Minibinder designs against N-6 DNA methylase

The target is N-6 DNA methylase, or possibly one domain of it.

Target sequence: MNSQGRGACILPNGVLFRGNEEEAVRRKIIEKRYIRGIISLPANLFFGTGIPACIIIIDKAKTSTSKGIFMIDARSGFAKDGAKNRLREQDIRRVFDAWETLENLEANGNLDDKEETIPHFARFVPYTEITNERNDCNLNVSRYITPVDAAYLHH

Starting binder sequence: MEYLKEYVEKVKENALLGLDDKIVKYLAKVTFEDFKEYNPNGTEEDFKEFLKEMDELHKRIFN

Predicted complex (target, then binder):
């Protein structure tokens, strides 16, 4: 296992987009290339609150040569468990499988920096797109991956 | 606010100390702001329980 700054944090989604003065902190995080990837999780995973959360993957050894961030939109992968939602084992496995797919493409020089590697679910997003004035270092995954529209699932 | 310091230390541990103190304080501040937005009447005890649930989810996914 590589212990040189590789880790994972679960944080609420606001860390990805909030703040006027905090935006400067987020820009520094992006510039330092700490973030290997961001995984957006389903809402309502927590008792008593609907706070949406994300996973941030830190891997400084890998990001020193990377030109972007892996993003996974895992918001639709859950089962209802009473009054809240729960990640099933297959939901978690799907995220890890998508991460492995992105890493394998990167290792082979085959990452696409414009298209979704797994439609509506996984994408490599270049820093040039993130820092573009239109996105302004907003790291919300839904800006970069087109979500599955419920209207398209009506069949 | 001692529970916020505990949360900050957990974030540092989970990221294998790859983040400096300014960044961790930012993450903790936004975490609290998100909690209050979704739970305007939430108590400090409610917030501590939320932090515990995030830690348990982390263990479920990565352990």
């Amino acid at each position: 296992m590589n212990s040189q700054g590789r880790g994972a944090c679960i944080l609420p989604n606001g860390v990805l987009f909030r703040g006027n003065e905090e935006e400067a902190v987020r820009r520094k995080i992006i510039e330092k290339r700490y973030i290997r990837g961001i995984i957006s999780l389903p809402a309502n995973l927590f008792f008593g609150t609907g706070i949406p959360a994300c996973i941030i993957i830190i891997d400084k050894a890998k990001t020193s040569t990377s030109k972007g961030i892996f993003m996974i939109d895992a918001r639709s992968g859950f089962a209802k468990d009473g009054a809240k939602n729960r990640l099933r084992e297959q939901d978690i496995r799907r995220v890890f499988d998508a991460w492995e797919t992105l890493e394998n493409l990167e290792a082979n020089g085959n990452l696409d920096d414009k298209e979704e590697t797994i439609p509506h679910f996984a994408r490599f997003v270049p820093y040039t797109e993130i820092t573009n004035e239109r996105n302004d270092c907003n790291l919300n995954v839904s800006r970069y991956i087109t979500p599955v529209d419920a209207a398209y699932l009506h069949h | 606010m001692e529970y916020l310091k505990e949360y900050v230390e957990k974030v540092k541990e989970n990221a294998l100390l790859g983040l400096d103190d300014k960044i961790v304080k930012y993450l903790a501040k936004v975490t609290f702001e998100d909690f209050k937005e979704y739970n305007p009447n939430g108590t400090e005890e409610d917030f501590k329980e939320f932090l515990k649930e995030m830690d348990e989810l982390h263990k479920r996914i990565f352990n």

All structures and binding effects here come from computation, not from measurement.

The first design applies K22E+D34E+E49R+M54L to the starting binder. K22 and E49 have no steady partners, D34 contacts target P12, G14 and R18, and M54 rests on target P12 and F46. Versus the start, this variant is predicted to be the stronger binder, and it becomes the template. E22 forms a salt bridge with target K28, E34 keeps the bridge to target R18, R49 lies against target F47, and L54 retains only F46. The new charge pair may help, though no mutation is tested alone.

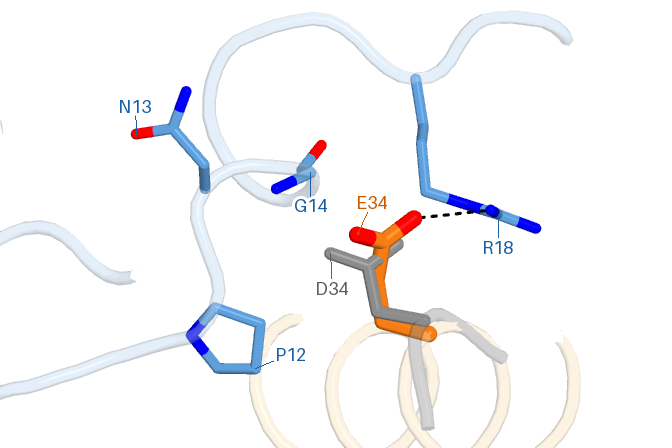
D34E beside target P12, G14 and R18, with the old side chain gray, the new one orange and target residues blue. The close-ups each come from a single predicted structure, whose polar contacts are dashed; the text goes by what most predictions agree on, which may be fewer bonds.

Next comes E33K+E37Q+L57Y. Both glutamates pair with target R18, and L57 sits against target I10 and F46. The variant loses predicted affinity and is set aside. K33 pairs with target E22 instead, Q37 only hydrogen-bonds to R18, and Y57 leaves I10 for target L45 and L87 while keeping F46. Weaker charge pairing around R18 or the bulkier ring could be responsible.

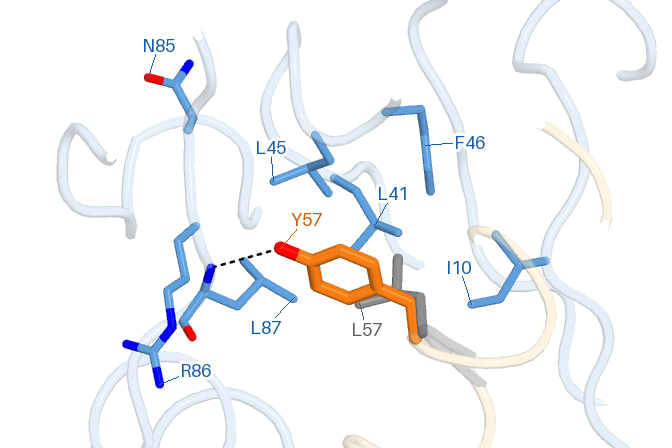
L57Y with target I10, L45, F46 and L87.

In L19E+F50Y+E53H, L19 starts against target Y34 and I58, F50 against target P12, F46, T49 and I51, and E53 against target F46 and F47. By prediction, this variant may well bind as tightly as the template, which stays. E19 has no lasting contact, but binder residues 17 and 20 now reach Y34, perhaps compensating. Y50 loses P12, and H53 keeps both phenylalanines but loses a hydrogen bond to the F47 backbone.

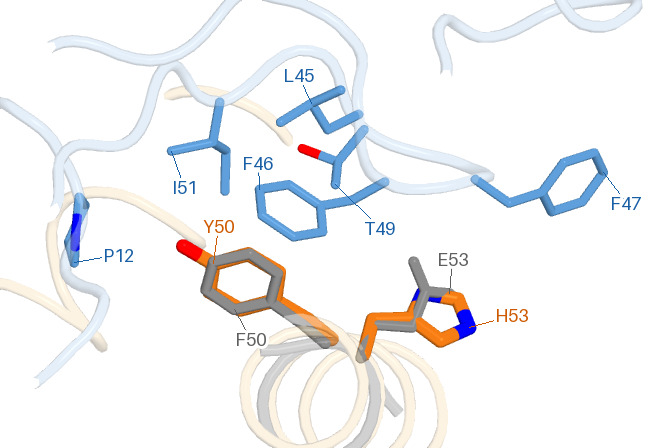
F50Y and E53H with target P12, F46, F47, T49 and I51.

Y26W+T31L+E33Y changes the second helix, where Y26 hydrogen-bonds to the backbone of target V15, T31 touches target P12, and E33 pairs with target R18. The mutations leave computed binding about unchanged and are not kept. W26 trades the hydrogen bond for nonpolar contact with target V15 and I29, L31 still meets P12, and Y33 has no regular partner. Gains and losses may cancel.

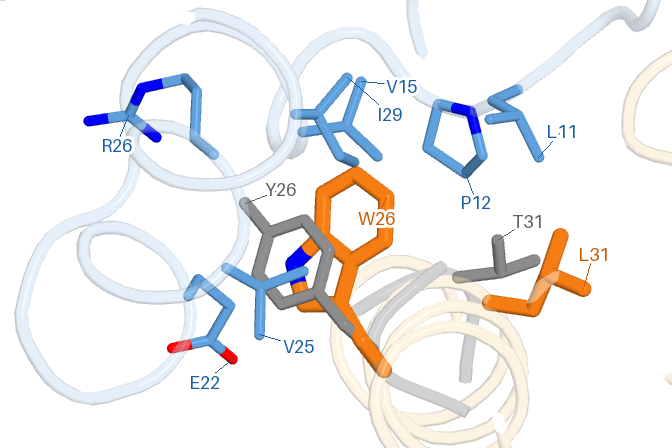
Y26W and T31L near target P12, V15, E22, V25 and I29.

L17V alters a loop residue that has no consistent contact with the target. With L17V in place, the binder is predicted to outbind the template, and it takes over that role. V17 nestles against target Y34, I58 and K60. This single mutation earns the credit, probably because the shorter, branched side chain fits a site where leucine does not settle.

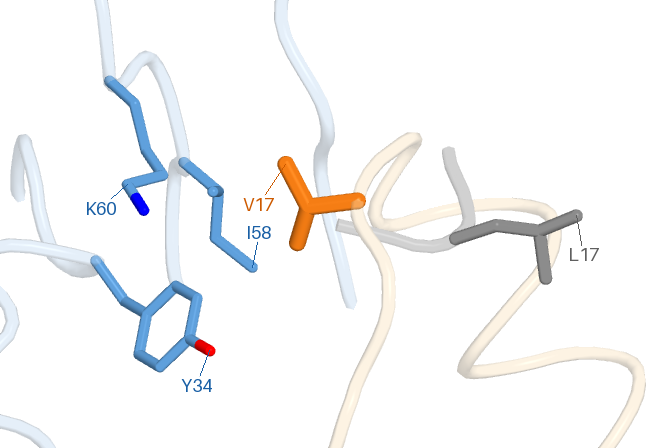
L17V among target Y34, I58 and K60.

The next design is A15H+E22Y+T31M+E34D. A15 grazes target G7, C9 and I58, E22 pairs with target K28, T31 meets target P12, and E34 contacts target P12, G14 and R18. Their combined effect is to reduce predicted binding, so the template stands. H15 bonds backbone to backbone with target A8, M31 adds target L11, and D34 keeps the R18 bridge. However, Y22 cannot form the K28 bridge, binder N14 loses its own bond to A8, and V17 leaves target Y34. Those losses may outweigh the additions.

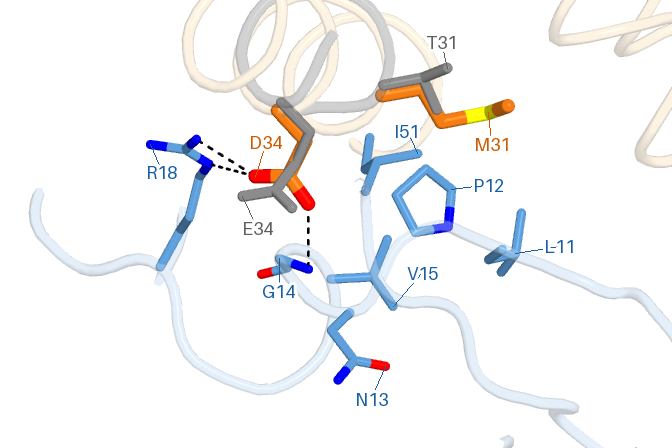
E34D and T31M near target L11, P12, G14 and R18.

D20Y+E22M+F62L replaces D20, which brushes target K28 and K32, E22, which pairs with K28, and F62, which lies among target residues including A8, I55, I57 and F96. Versus the template, this variant is expected to be a far weaker binder and is dropped. It cannot be placed reliably on the target, so its contacts offer no explanation. Removing two acids near lysines and shrinking a hydrophobic anchor are both plausible costs.

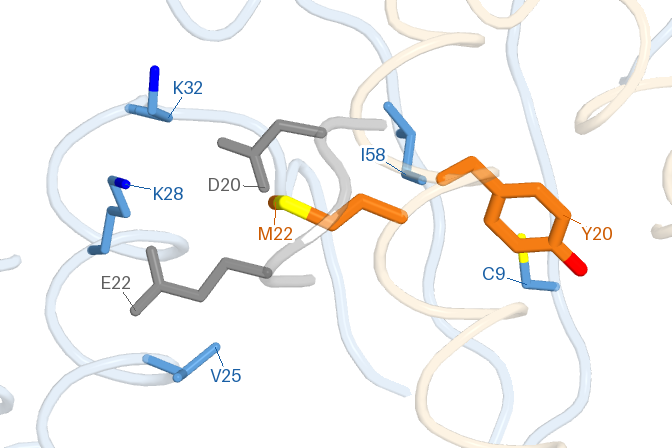
D20Y and E22M, laid onto the earlier design's pose, near target V25, K28 and K32.

In V30L+F35A+E37R+L57N, V30 initially fits against target G14, V15 and R18, F35 covers target I51, E37 pairs with R18, and L57 meets target I10 and F46. The variant loses a great deal of computed affinity and is not kept. L30 shifts toward target E22, A35 and N57 make only faint contact, and R37 puts a positive charge beside R18. Lost hydrophobic contact and charge repulsion probably add up.

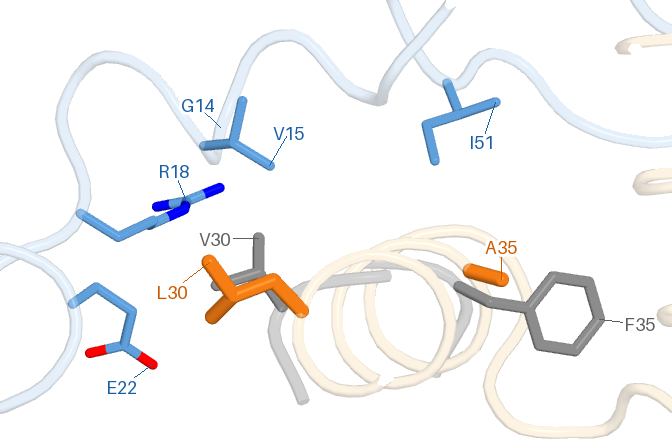
V30L and F35A near target G14, V15, R18, E22 and I51.

L16K+Y38F+L54M follows. L16 lies along target G5, R6 and G7, Y38 covers target G50, I51 and P52, and L54 touches only target F46. The prediction is that this variant may well bind more tightly, and it becomes the template with the original methionine restored. K16 and F38 keep the same partners, while M54 reaches target I10 and P12 as well as F46. Flexible methionine may fill this hydrophobic patch better, although its share of the gain is not isolated.

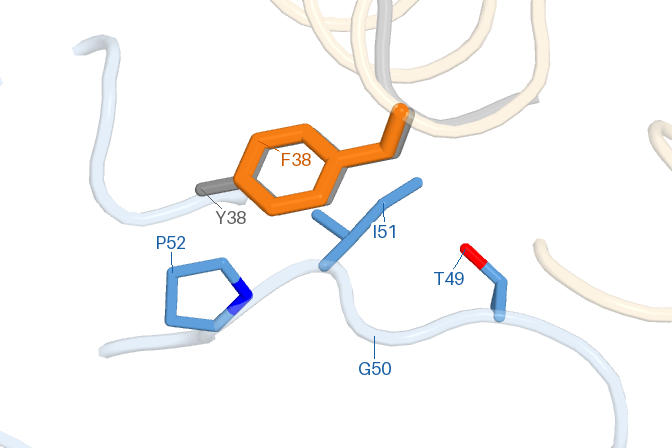
Y38F against target T49, G50, I51 and P52.

F38L+F50L+E53T changes F38, on target G50, I51 and P52, F50, on target F46, T49 and I51, and E53, on target F46 and F47. The mutations weaken modelled binding and are discarded. L38 keeps only I51, L50 loses I51, and T53 hardly reaches either phenylalanine. The smaller side chains seem to leave this target loop poorly covered.

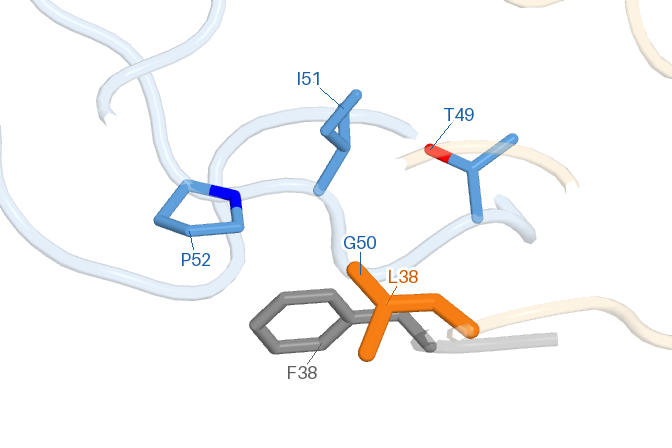
F38L beside target G50, I51 and P52.

In N14Q+I23V+V30L, N14 has a backbone hydrogen bond with target A8, I23 touches target I29 and Y34, and V30 meets target G14, V15 and R18. With these mutations, the binder is predicted to fall far short of the template, which remains. Q14 keeps the bond and adds target C9, but V23 loses Y34, and L30 again leaves G14 and R18. Binder Y7 and V11 also lose their contacts. Both V30L designs fare badly, suggesting limited room there, though neither tests it alone.

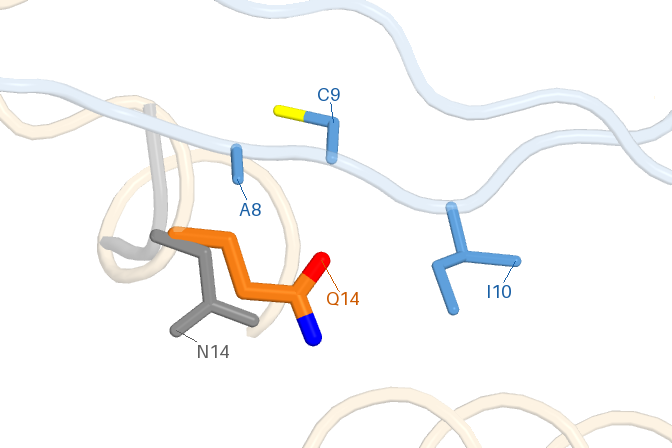
N14Q alongside target A8, C9 and I10.

Next is A15G+F50M+R60V. A15 has little target contact, F50 meets target F46, T49 and I51, and R60 bonds to the target L87 backbone and pairs with target E89, despite nearby target R86. The net effect is to cut predicted binding sharply, and the design is dropped. G15 remains marginal, M50 loses F46, and V60 merely skims target I92. The lost ring and polar links are likely costs, and glycine may also loosen the first helix.

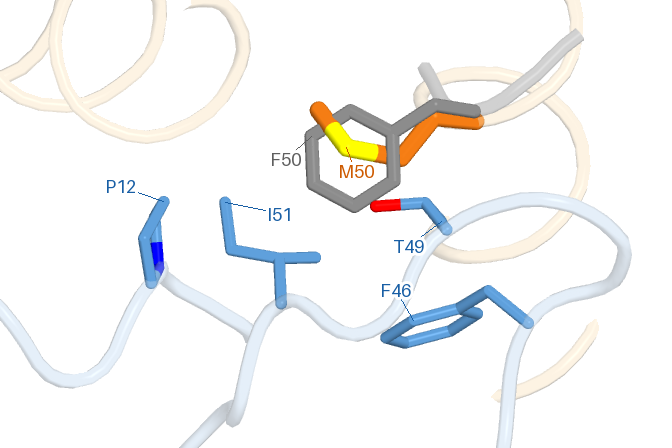
F50M near target P12, F46, T49 and I51.

Y7L+E22M+E53D+H58Q replaces Y7 and H58, which hydrogen-bond to the backbone of target I10 and A8 respectively, E22, the partner of target K28, and E53, on target F46 and F47. Versus the template, the variant is computed to be much weaker and is not kept. Q58 bonds to both A8 and I10, but L7 disengages, M22 forfeits the salt bridge, and D53 keeps its F47 backbone bond while losing close packing there. Every design that removes binder E22 does worse, which hints that its charge matters.

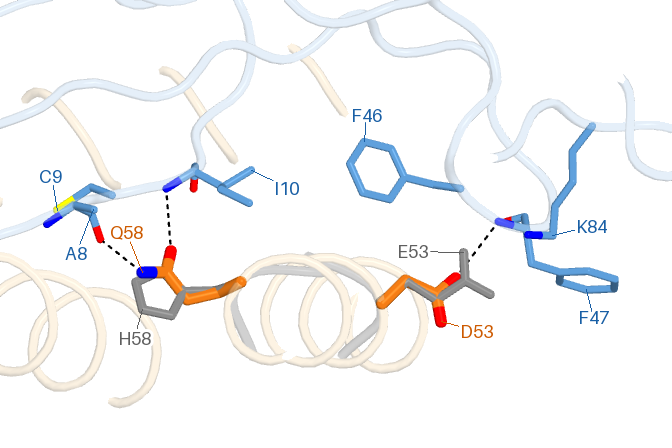
H58Q and E53D near target A8, I10, F46 and F47.

E33A truncates a glutamate that pairs with target R18. The variant roughly keeps its predicted affinity, and the template is unchanged. A33 scarcely reaches R18, so this bridge looks dispensable, probably because binder E34 and E37 already engage that arginine.

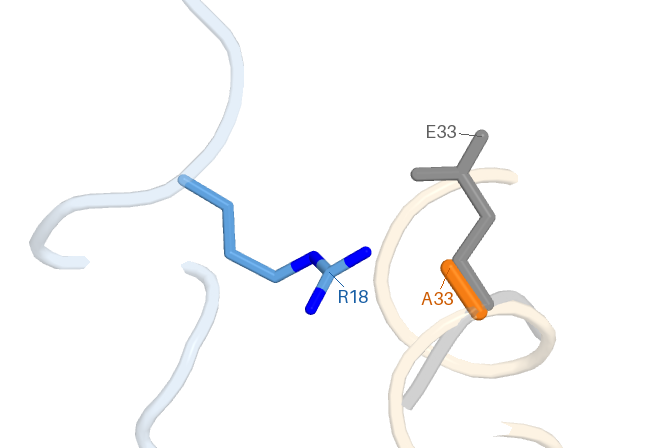
E33A beside target R18.

In Y26P+L27V+L57A, Y26 starts against target V15, E22 and V25, L27 against target L11 and V15, and L57 against target I10 and F46. This variant is expected to bind far less tightly and is set aside. No dependable bound structure emerges, so any reason is a guess. Proline may disrupt the second helix, and all three mutations remove hydrophobic bulk.

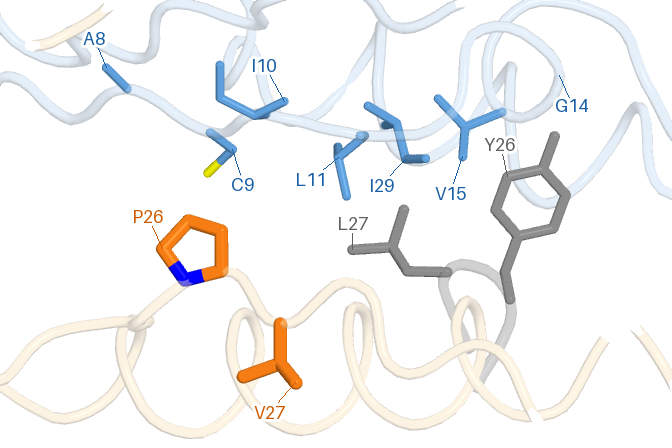
Y26P and L27V, laid onto the earlier design's pose, near target L11, V15 and I29.

V11I+L19I+F50Y+I61D changes V11, on target C9 and L11, L19, on target Y34, F50, on target F46, T49 and I51, and I61, on target L87 and I92. The mutations weaken predicted binding and are not adopted. I11 makes only light contact, I19 keeps Y34, Y50 loses T49, and D61 loses L87. Since F50Y was tolerated in an earlier combination, likelier causes are the charge placed at a hydrophobic site and the poorer fit at binder position 11.

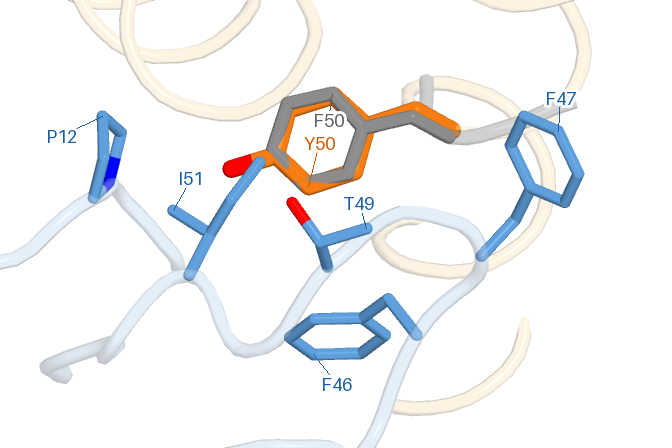
F50Y near target F46, T49 and I51.

The best design overall is the template produced by L16K+Y38F+L54M. It differs from the start by L16K+L17V+K22E+D34E+Y38F+E49R, has a confidently modelled interface and is predicted to bind far better.

Final binder sequence: MEYLKEYVEKVKENAKVGLDDEIVKYLAKVTFEEFKEFNPNGTEEDFKRFLKEMDELHKRIFN

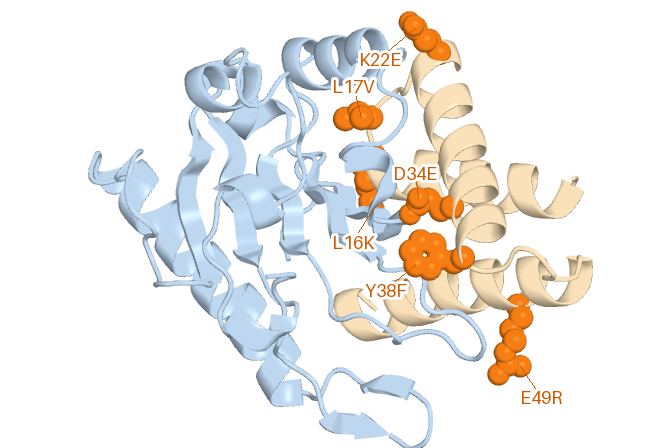
The final complex, with the target pale blue, the binder pale orange and side chains that differ from the start as orange spheres.

The predictions favor broad hydrophobic coverage of this target. Binder F35, F38 and F50 cover the target loop from F46 to P52, with aromatic rings preferred. Binder M54 and L57 meet target I10 and F46, while I61 and F62 cover target L87, I92 and F96. Compact valines suit binder position 17, against target Y34, I58 and K60, and position 30, against target G14 and V15. Binder I23, Y26 and L27 supply bulk around target V15 and I29.

The favored polar contacts are acids at binder positions 20 and 22 for target K28, acids at 34 and 37 for target R18, and R60 for target E89. Binder Y7, N14 and H58 hydrogen-bond to the target strand at A8 and I10, and position 33 can do without its charge. Designs fare worse when they shrink the hydrophobic anchors, enlarge V30, remove binder E22, put a positive charge beside target R18, place an acid at position 61 or introduce proline or glycine into a helix. Most of this evidence comes from combined mutations, and only the predicted effects of L17V and E33A are isolated.